# Minibinder design against a Planococcaceae DUF6188 family protein

The binder covered a patch of its target, a DUF6188 family protein from Planococcaceae, where an exposed β-strand edge ran beside a short helix bearing hydrophobic side chains. All complexes described here were models, and the binding outcomes were predicted from them rather than measured.

Target sequence: MTEQKYIQQLLEVCCLHQTIDSLHFWGPAYELSCDNSFYEEVRLTVEGAFELVQNEETTYVTPETSEKIVYLITLARRKISSVQLVEPNNLLLTFGSGLKLKVIGDNGPFESWQLKAKAEDDQILIVAGPGEQLSLFK

Starting binder, 93 residues: RRRFDEADVASRTEVEVVAPRDDARPIVRRFIRSVEEIAEETGLRLAEAADIYAQDDGNLFVILEVYVLAGSASADLEIDPDGRVRLERLRPR

The two are predicted to dock like this:
């Protein structure tokens, strides 16, 4: 099994069918949190650009946009129906009713996103970094 | 920061994929208008920091950092499922 395929499976374990129960915004970054059968806490932190598809309309939001809450509050209480790692390091989350979030993996010299999942005896950190790096730490 | 509850984990294992809200845009529009109305009435300016928590009763609980003359304060908002916003508390930081 390739490391990328293994990371895809971990993303599914962490995210699939989970409901966004909190959102957090600070500086250029935002964070989506959900709960999980196996982890006390799952957090997706993003500094990279994203595309939001809603009602068949796509909006591209840059990392420099200061009011990301306006676009992302619609994700509150939404259930993740699919999660896909799409080369190069894009992260595509699909919600019902055609709502989609695509996190753009390329953020120039900076990280774009990271996913943390924690439990008492287990933790996962996945990082989409510069130069198409995709790293898994356990 | 909100921690996951073991009871929540159990309820998730029973749930089919439930149809999500048809459209969250009305909530977003009402949120924006209400924050703007609060800012006009109080003279507050929004900061870049916010936390949004989904509550079990269907409400959203929102904590906003807002700028005041001598620094920042925390505004606690509650947003109901219809998008109606209520200022619960304003605290200096």
């Amino acid at each position: 099994m390739t490391e990328q395929k293994y990371i895809q499976q971990l993303l599914e374990v962490c995210c699939l069918h989970q409901t966004i129960d909190s959102l957090h915004f600070w500086g250029p970054a935002y964070e989506l949190s959900c709960d999980n059968s196996f982890y006390e806490e799952v957090r997706l932190t993003v500094e990279g650009a994203f595309e939001l598809v809603q009602n068949e309309e796509t909006t591209y939001v840059t990392p420099e946009t200061s009011e990301k809450i306006v676009y992302l509050i619609t994700l509150a209480r939404r259930k993740i129906s699919s999660v896909q790692l799409v080369e190069p390091n894009n992260l595509l989350l699909t919600f019902g009713s055609g709502l989609k979030l695509k996190v753009i993996g390329d953020n120039g010299p900076f990280e774009s996103w990271q996913l943390k999942a924690k439990a008492e005896d287990d933790q996962i950190l996945i990082v989409a970094g510069p130069g198409e790096q995709l790293s898994l730490f356990k | 920061r909100r921690r996951f509850d073991e009871a929540d984990v159990a309820s998730r294992t029973e749930v089919e994929v439930v149809a999500p809200r048809d459209d969250a845009r009305p909530i977003v529009r009402r949120f924006i208008r209400s924050v703007e109305e609060i800012a006009e009435e109080t003279g507050l300016r929004l900061a870049e920091a916010a936390d949004i928590y989904a509550q079990d009763d269907g409400n959203l609980f929102v904590i906003l950092e807002v700028y005041v003359l001598a620094g920042s304060a925390s505004a606690d908002l509650e947003i109901d499922p219809d998008g109606r916003v209520r200022l619960e508390r304003l605290r200096p930081r």

At the start, the binder's second strand paired with the target's edge strand, with backbone hydrogen bonds from Ala50, Ile52 and Ala54 to target Phe25, Leu23 and Asp21, respectively. The binder's first helix laid Val28, Phe31 and Ile32 against the target helix, around Ile69, Val70 and Ile73.

A script chose the mutations, all of them in the binder. Each mutant was made from and compared with the template, meaning the best design up to that point.

## The first strand and N-terminal loop

Here Val18 to Leu kept predicted binding about steady. Neither side chain made lasting contact with the target from this first-strand position. The binder shifted in the model, but the template was retained.

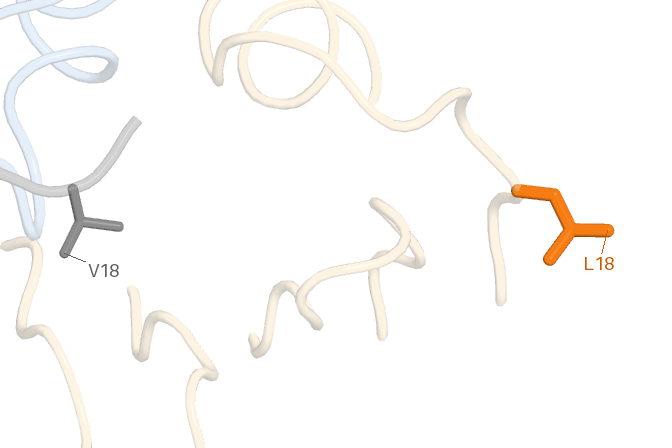
Val18 to Leu, with the old binder overlaid on the new pose and no target residue near enough to draw; close-ups show the old side chain in gray, the new in orange and target residues in blue. These views use one predicted model apiece and draw its polar contacts as dashes; only those that persist from model to model count as bonds in the text.

In the models, Asp8 to His appeared to be neutral and was not kept. This loop position had no regular target partner before or after, which probably explains why losing its charge mattered little.

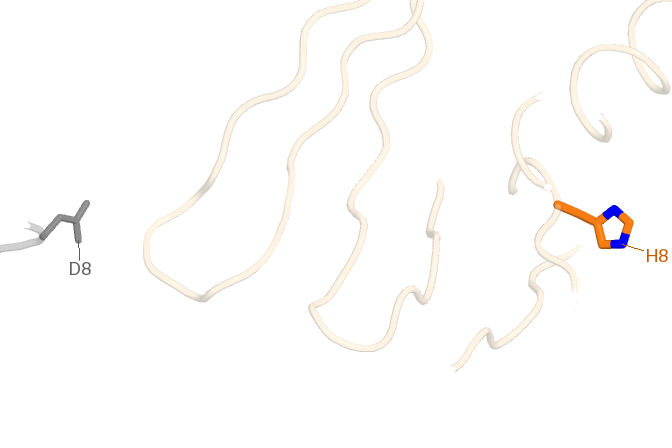
Asp8 to His, with the old binder overlaid on the new pose and no target residue within drawing range.

## The paired strand and the helix beside it

Introduced into the binder, Ala54 to Arg gave a predicted affinity that was severely compromised. Ala54 had bonded to the backbone of target Asp21 and nestled against Asp21 and Arg77. The mutant could not be placed reliably and was dropped. A long, positive side chain plausibly lacked room here and was repelled by target Arg77.

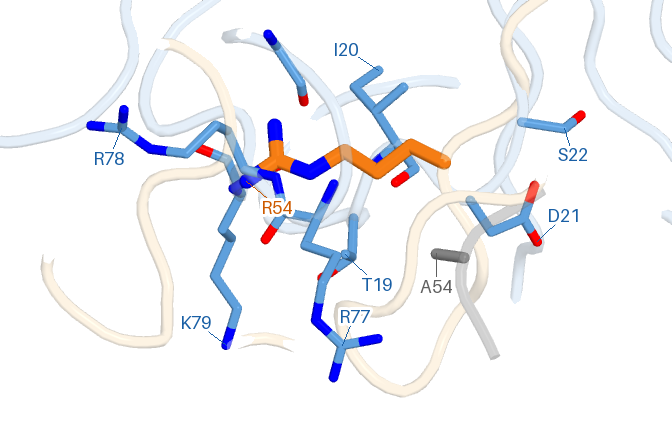
Ala54 to Arg, overlaid on the template's pose, near target residues including Asp21, Arg77 and Arg78.

Here Ile52 to Ser raised predicted binding greatly. Serine kept the backbone bond to target Leu23 but gave up isoleucine's packing against Leu23, Ile69 and Ile73. The binder settled differently: its Phe4 reached target Trp26, its Arg21 met target Thr74 while nearing the like-charged Arg78, and its Val28 left target Ile73. Losing hydrophobic contact is normally costly, so the benefit may have come from this repositioning. The mutant became the template.

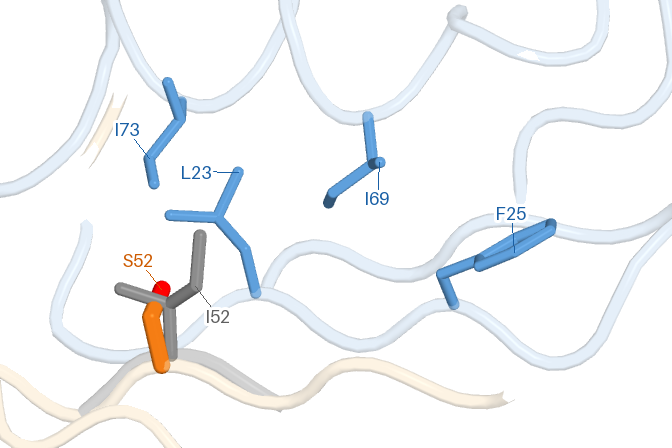
Ile52 to Ser, with target Leu23, Phe25, Ile69 and Ile73.

By prediction, Arg25 to Lys appeared to compromise binding heavily. From the binder's helix, arginine had hydrogen-bonded to the backbone of target Val70 and lain against Val70 and Ile73. Lysine kept only the Val70 packing. Since the charge was unchanged, the reach and hydrogen bonding of the guanidinium group probably mattered, and Arg25 stayed.

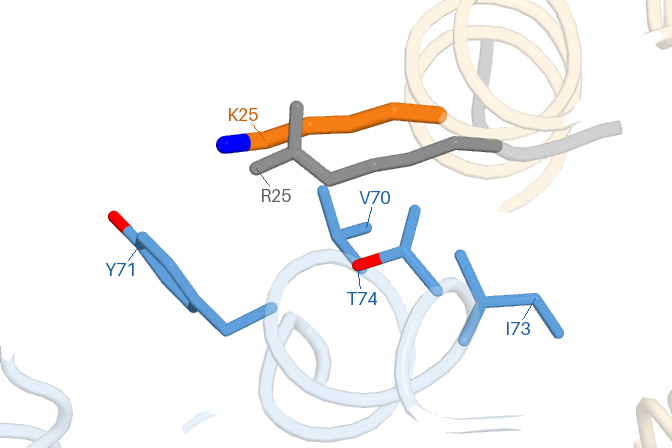
Arg25 to Lys, with target Val70, Tyr71, Ile73 and Thr74.

Introduced together, Arg21 to Glu, Ala50 to Met and Gln55 to Asp gave a far lower predicted affinity. In the template, Arg21 had touched target Thr74 and Ala76 and bonded to the Ala76 backbone, while Ala50 and Gln55 had made backbone bonds to target Phe25 and Arg77, respectively. New acids near target Arg77 and Arg78 might have seemed complementary, yet no dependable complex emerged. The set was discarded, with no single mutation identifiable as the cause.

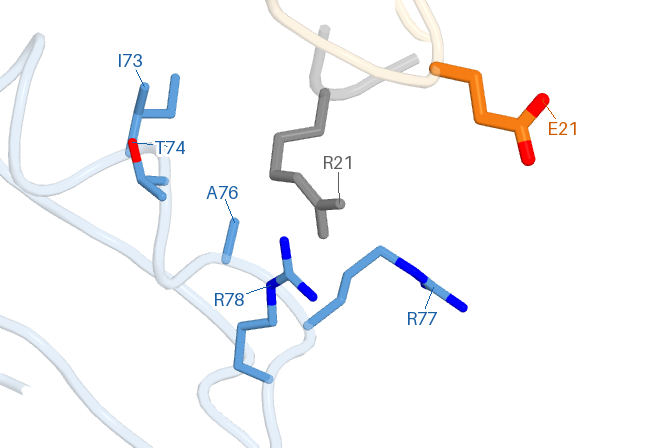
Arg21 to Glu, overlaid on the template's pose, near target residues including Thr74, Ala76 and Arg78.

Here Gln55 to Arg lowered predicted binding. The backbone bond to target Arg77 survived, but the neighboring binder Ala54 lost its contact with that residue. Added positive charge may have been unwelcome beside the target's arginines, and Gln55 was retained.

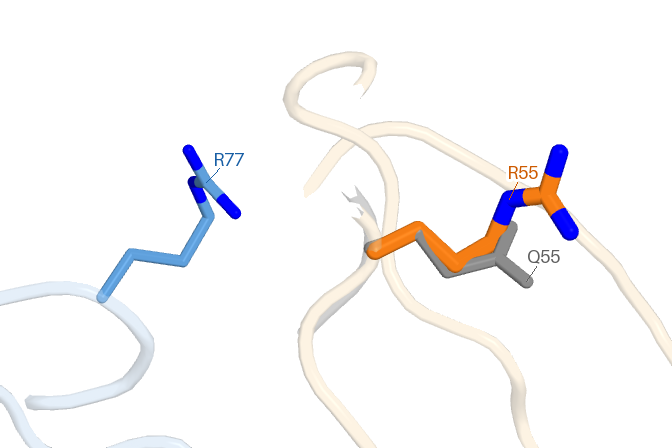
Gln55 to Arg, with target Arg77.

In the models, Ala50 to Val appeared to boost binding. Valine preserved the backbone bond and packing with target Phe25 and also reached target Ile69. A β-branched residue suits a strand, and its extra methyl groups probably filled hydrophobic space between the target's strand and helix. This mutant, carrying Val50 and Ser52, became the template.

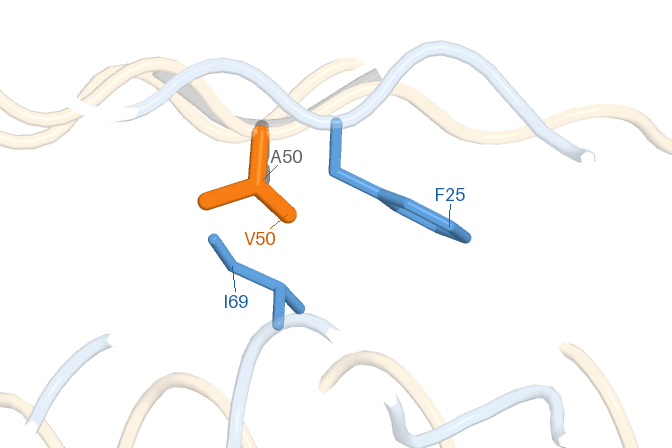
Ala50 to Val, with target Phe25 and Ile69.

## The middle of the paired strand and the flanking loop

Introduced into this template, Ser52 to Ile gave a predicted affinity that was sharply reduced. Serine had contributed a backbone bond to target Leu23, and with the original isoleucine restored the binder had no trustworthy placement. This agreed with the earlier preference for serine, which was kept.

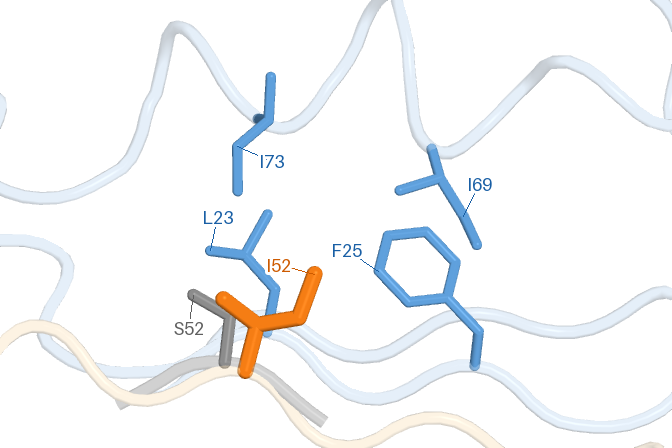
Ser52 to Ile, with target Leu23, Phe25, Ile69 and Ile73.

Here Arg21 to Val, Glu36 to Asp and Ser52 to Ile together lowered predicted binding greatly. Ile52 regained its packing with target Leu23, Ile69 and Ile73, but the binder's helix lost several attachments. Val21 lacked arginine's bond to the backbone of target Ala76, and the shorter Asp36 no longer bonded to target Ser66. Binder Arg25 lost its bond to target Val70, and binder Ile32 left target Ser66 and Glu67. New contacts from binder Arg25 and Val28 to target Tyr71 and Ile73, respectively, evidently did not compensate. The template stood.

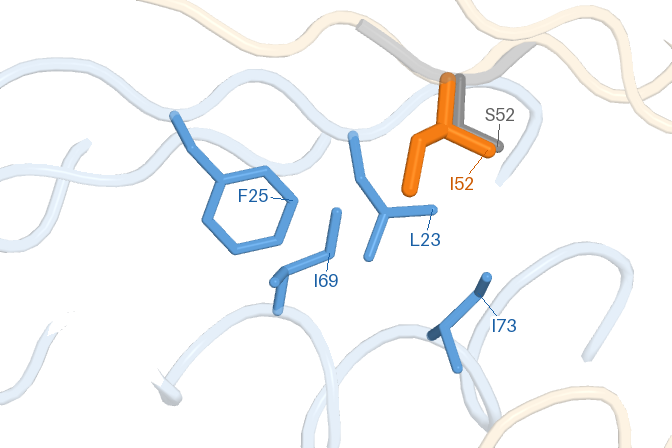
Ser52 to Ile in the mutant also carrying Val21 and Asp36, with target Leu23, Phe25, Ile69 and Ile73.

By prediction, the combination of Arg3 to Tyr, Glu48 to Pro and Ser52 to Ile appeared to boost binding. Arg3 had touched only target Trp26, whereas tyrosine lay along the target from Trp26 through Gly27 and Pro28 to Ala29, and hydrogen-bonded to Glu47. Pro48 only grazed the target where glutamate had rested against Phe25. Ile52 again met target Leu23, Ile69 and Ile73. Binder Arg21 and Val28 gained contact with target Ile73, while binder Ile32 and Leu60 lost some packing.

Because Ile52 alone had fared poorly in the same template, the gain seemed to depend on Tyr3, Pro48 or both. All three mutations were carried into the new template.

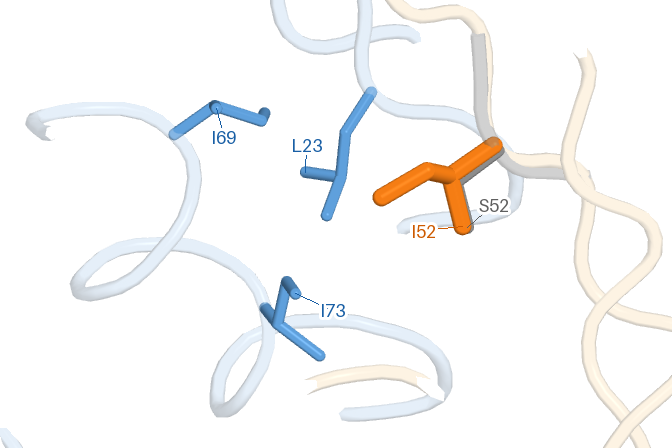
Ser52 to Ile in the mutant also carrying Tyr3 and Pro48, with target Leu23, Ile69 and Ile73.

Introduced together, Tyr3 to Glu, Arg33 to Ile and Asp51 to Asn gave a predicted affinity that was roughly conserved. Glu3 touched only target Gly27 and Pro28, Ile33 gave up arginine's salt bridge with target Glu67, and Asn51 kept the hydrogen bond to target His24 without the packing. The contacts did not explain why these losses cost so little, and they cautioned against crediting Tyr3 alone for the preceding gain. The template was unchanged.

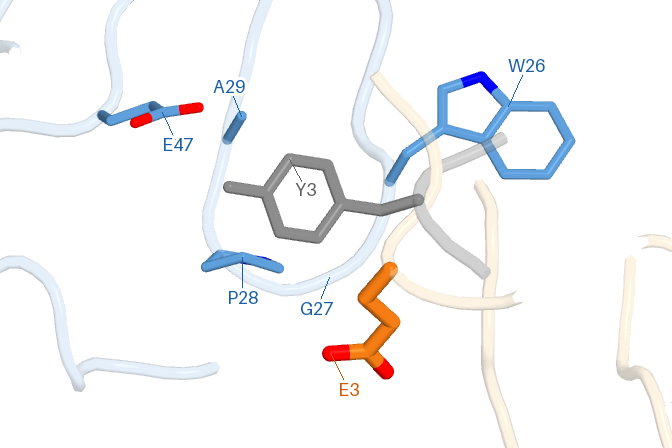
Tyr3 to Glu, with target Trp26, Gly27, Pro28, Ala29 and Glu47.

Here Arg2 to Gln, Ala49 to Lys and Ile52 to Gln together lowered predicted binding. Position 2 remained at the fringe, and Lys49 rested against target Trp26 as alanine had. Gln52 held on to target Leu23 but not Ile69 or Ile73. Binder Val28 and Ile32 picked up target Ile69, though Ile32 left target Phe25. A polar amide may have fitted this hydrophobic site poorly, but its effect was not isolated. None of the three was kept.

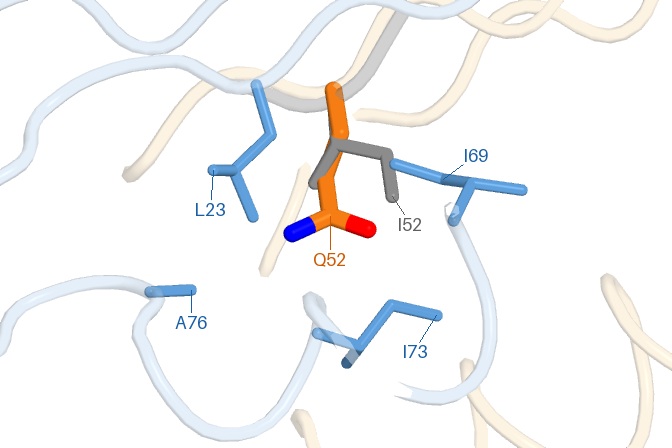
Ile52 to Gln, with target Leu23, Ile69, Ile73 and Ala76.

In the models, Ile52 to Tyr appeared to compromise binding. Tyrosine kept isoleucine's partners and added a hydrogen bond to the backbone of target Ile69, and binder Leu60 reached target Ile73. However, binder Val28 and Ile32 lost contact with target Ile73 and Phe25, respectively. The bulky ring may have displaced the binder's helix, and Ile52 stayed.

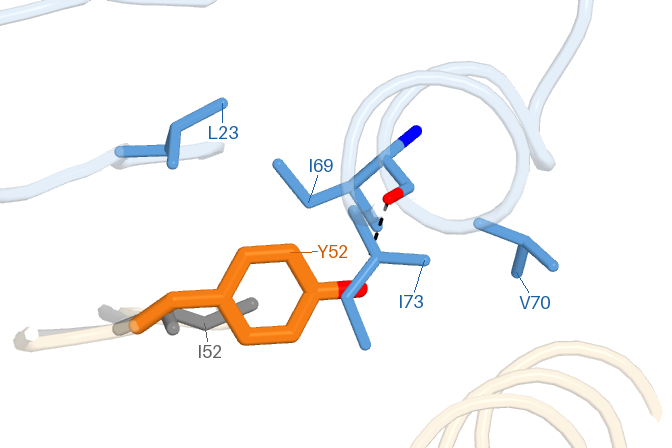
Ile52 to Tyr, with target Leu23, Ile69, Val70 and Ile73.

## The third strand, helix face and N-terminus

Introduced into the binder, Gly58 to Val gave a predicted affinity that was essentially unchanged. Both residues only brushed target Arg77. Binder Asp56 and Asn59 gained backbone bonds to Arg77 while binder Ala54 lost contact with it, changes that may have offset each other. The template kept glycine.

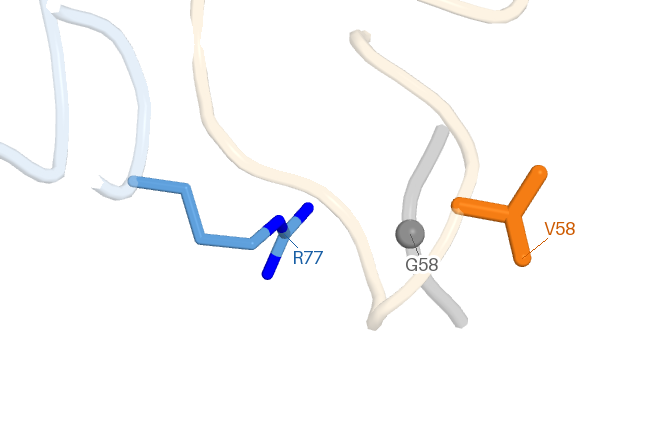
Gly58 to Val, with target Arg77.

Here Val28 to Thr lowered predicted binding drastically. Valine had sat against target Ile73, and the mutant yielded no convincing complex. Threonine is nearly the same shape, so the likely problem was a hydroxyl replacing a methyl group in hydrophobic surroundings. Val28 was retained.

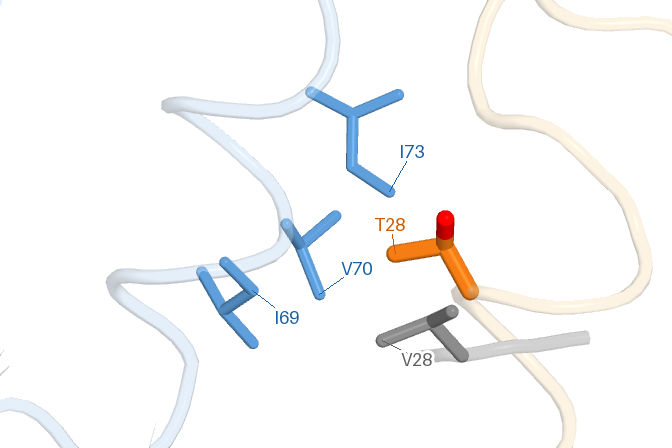
Val28 to Thr, overlaid on the template's pose, with target Ile69, Val70 and Ile73.

By prediction, Arg2 to Leu appeared to be neutral. Arginine had merely skimmed target Trp26 and leucine made no persistent contact, so there was probably little to lose. The mutation was not adopted.

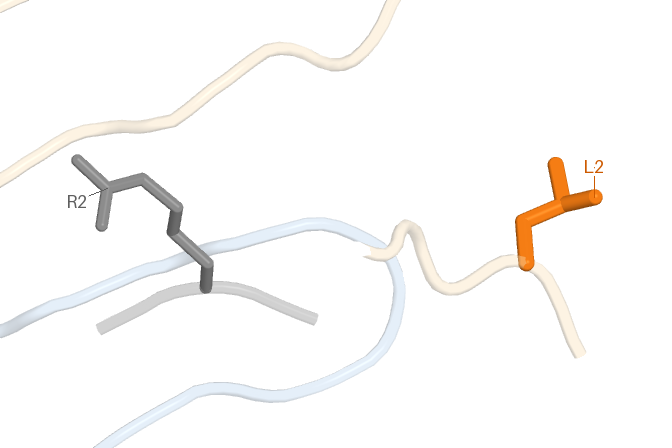
Arg2 to Leu, with the old binder overlaid on the new pose and no target residue close enough to show.

## The complete interface

The best design differed from the start by Arg3 to Tyr, Glu48 to Pro and Ala50 to Val, with position 52 back at isoleucine. Its interface was modeled with confidence, and it was predicted to bind far better than the starting design.

Final binder: RRYFDEADVASRTEVEVVAPRDDARPIVRRFIRSVEEIAEETGLRLAPAVDIYAQDDGNLFVILEVYVLAGSASADLEIDPDGRVRLERLRPR

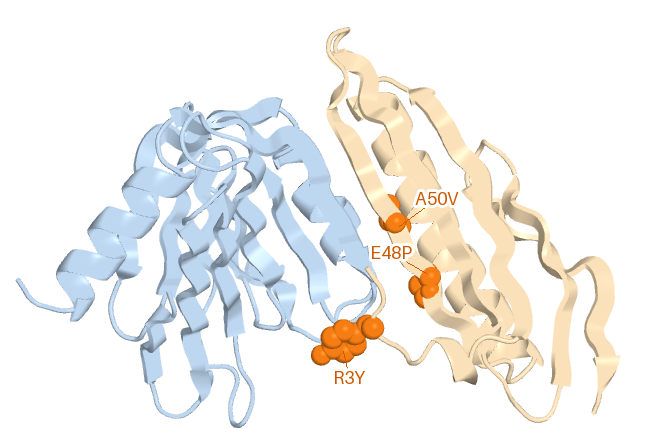
The final complex, with the target in pale blue, the binder in pale orange and side chains that differ from the start as orange spheres.

The predictions favored a binder strand paired with target Asp21, Leu23 and Phe25, with carefully sized side chains along it: valine at binder position 50 to reach target Ile69, and a small alanine at 54. Position 52 depended on context. Serine was preferred in the earlier templates, but isoleucine was accommodated alongside Tyr3 and Pro48, where tyrosine did worse, as did a mutant containing glutamine.

On the binder's helix, the models favored a nonpolar Val28 against target Ile73 and arginine over lysine at position 25. The best design also kept Arg21 and Glu36 bonded to target Ala76 and Ser66, although neither was tested alone. Binder positions 2, 8, 18 and 58 tolerated the substitutions tried. The changes to avoid, by these predictions, were arginine at 54 or 55 beside target Arg77, a polar group at 28, and bulk at 52 that could unsettle the helix's packing.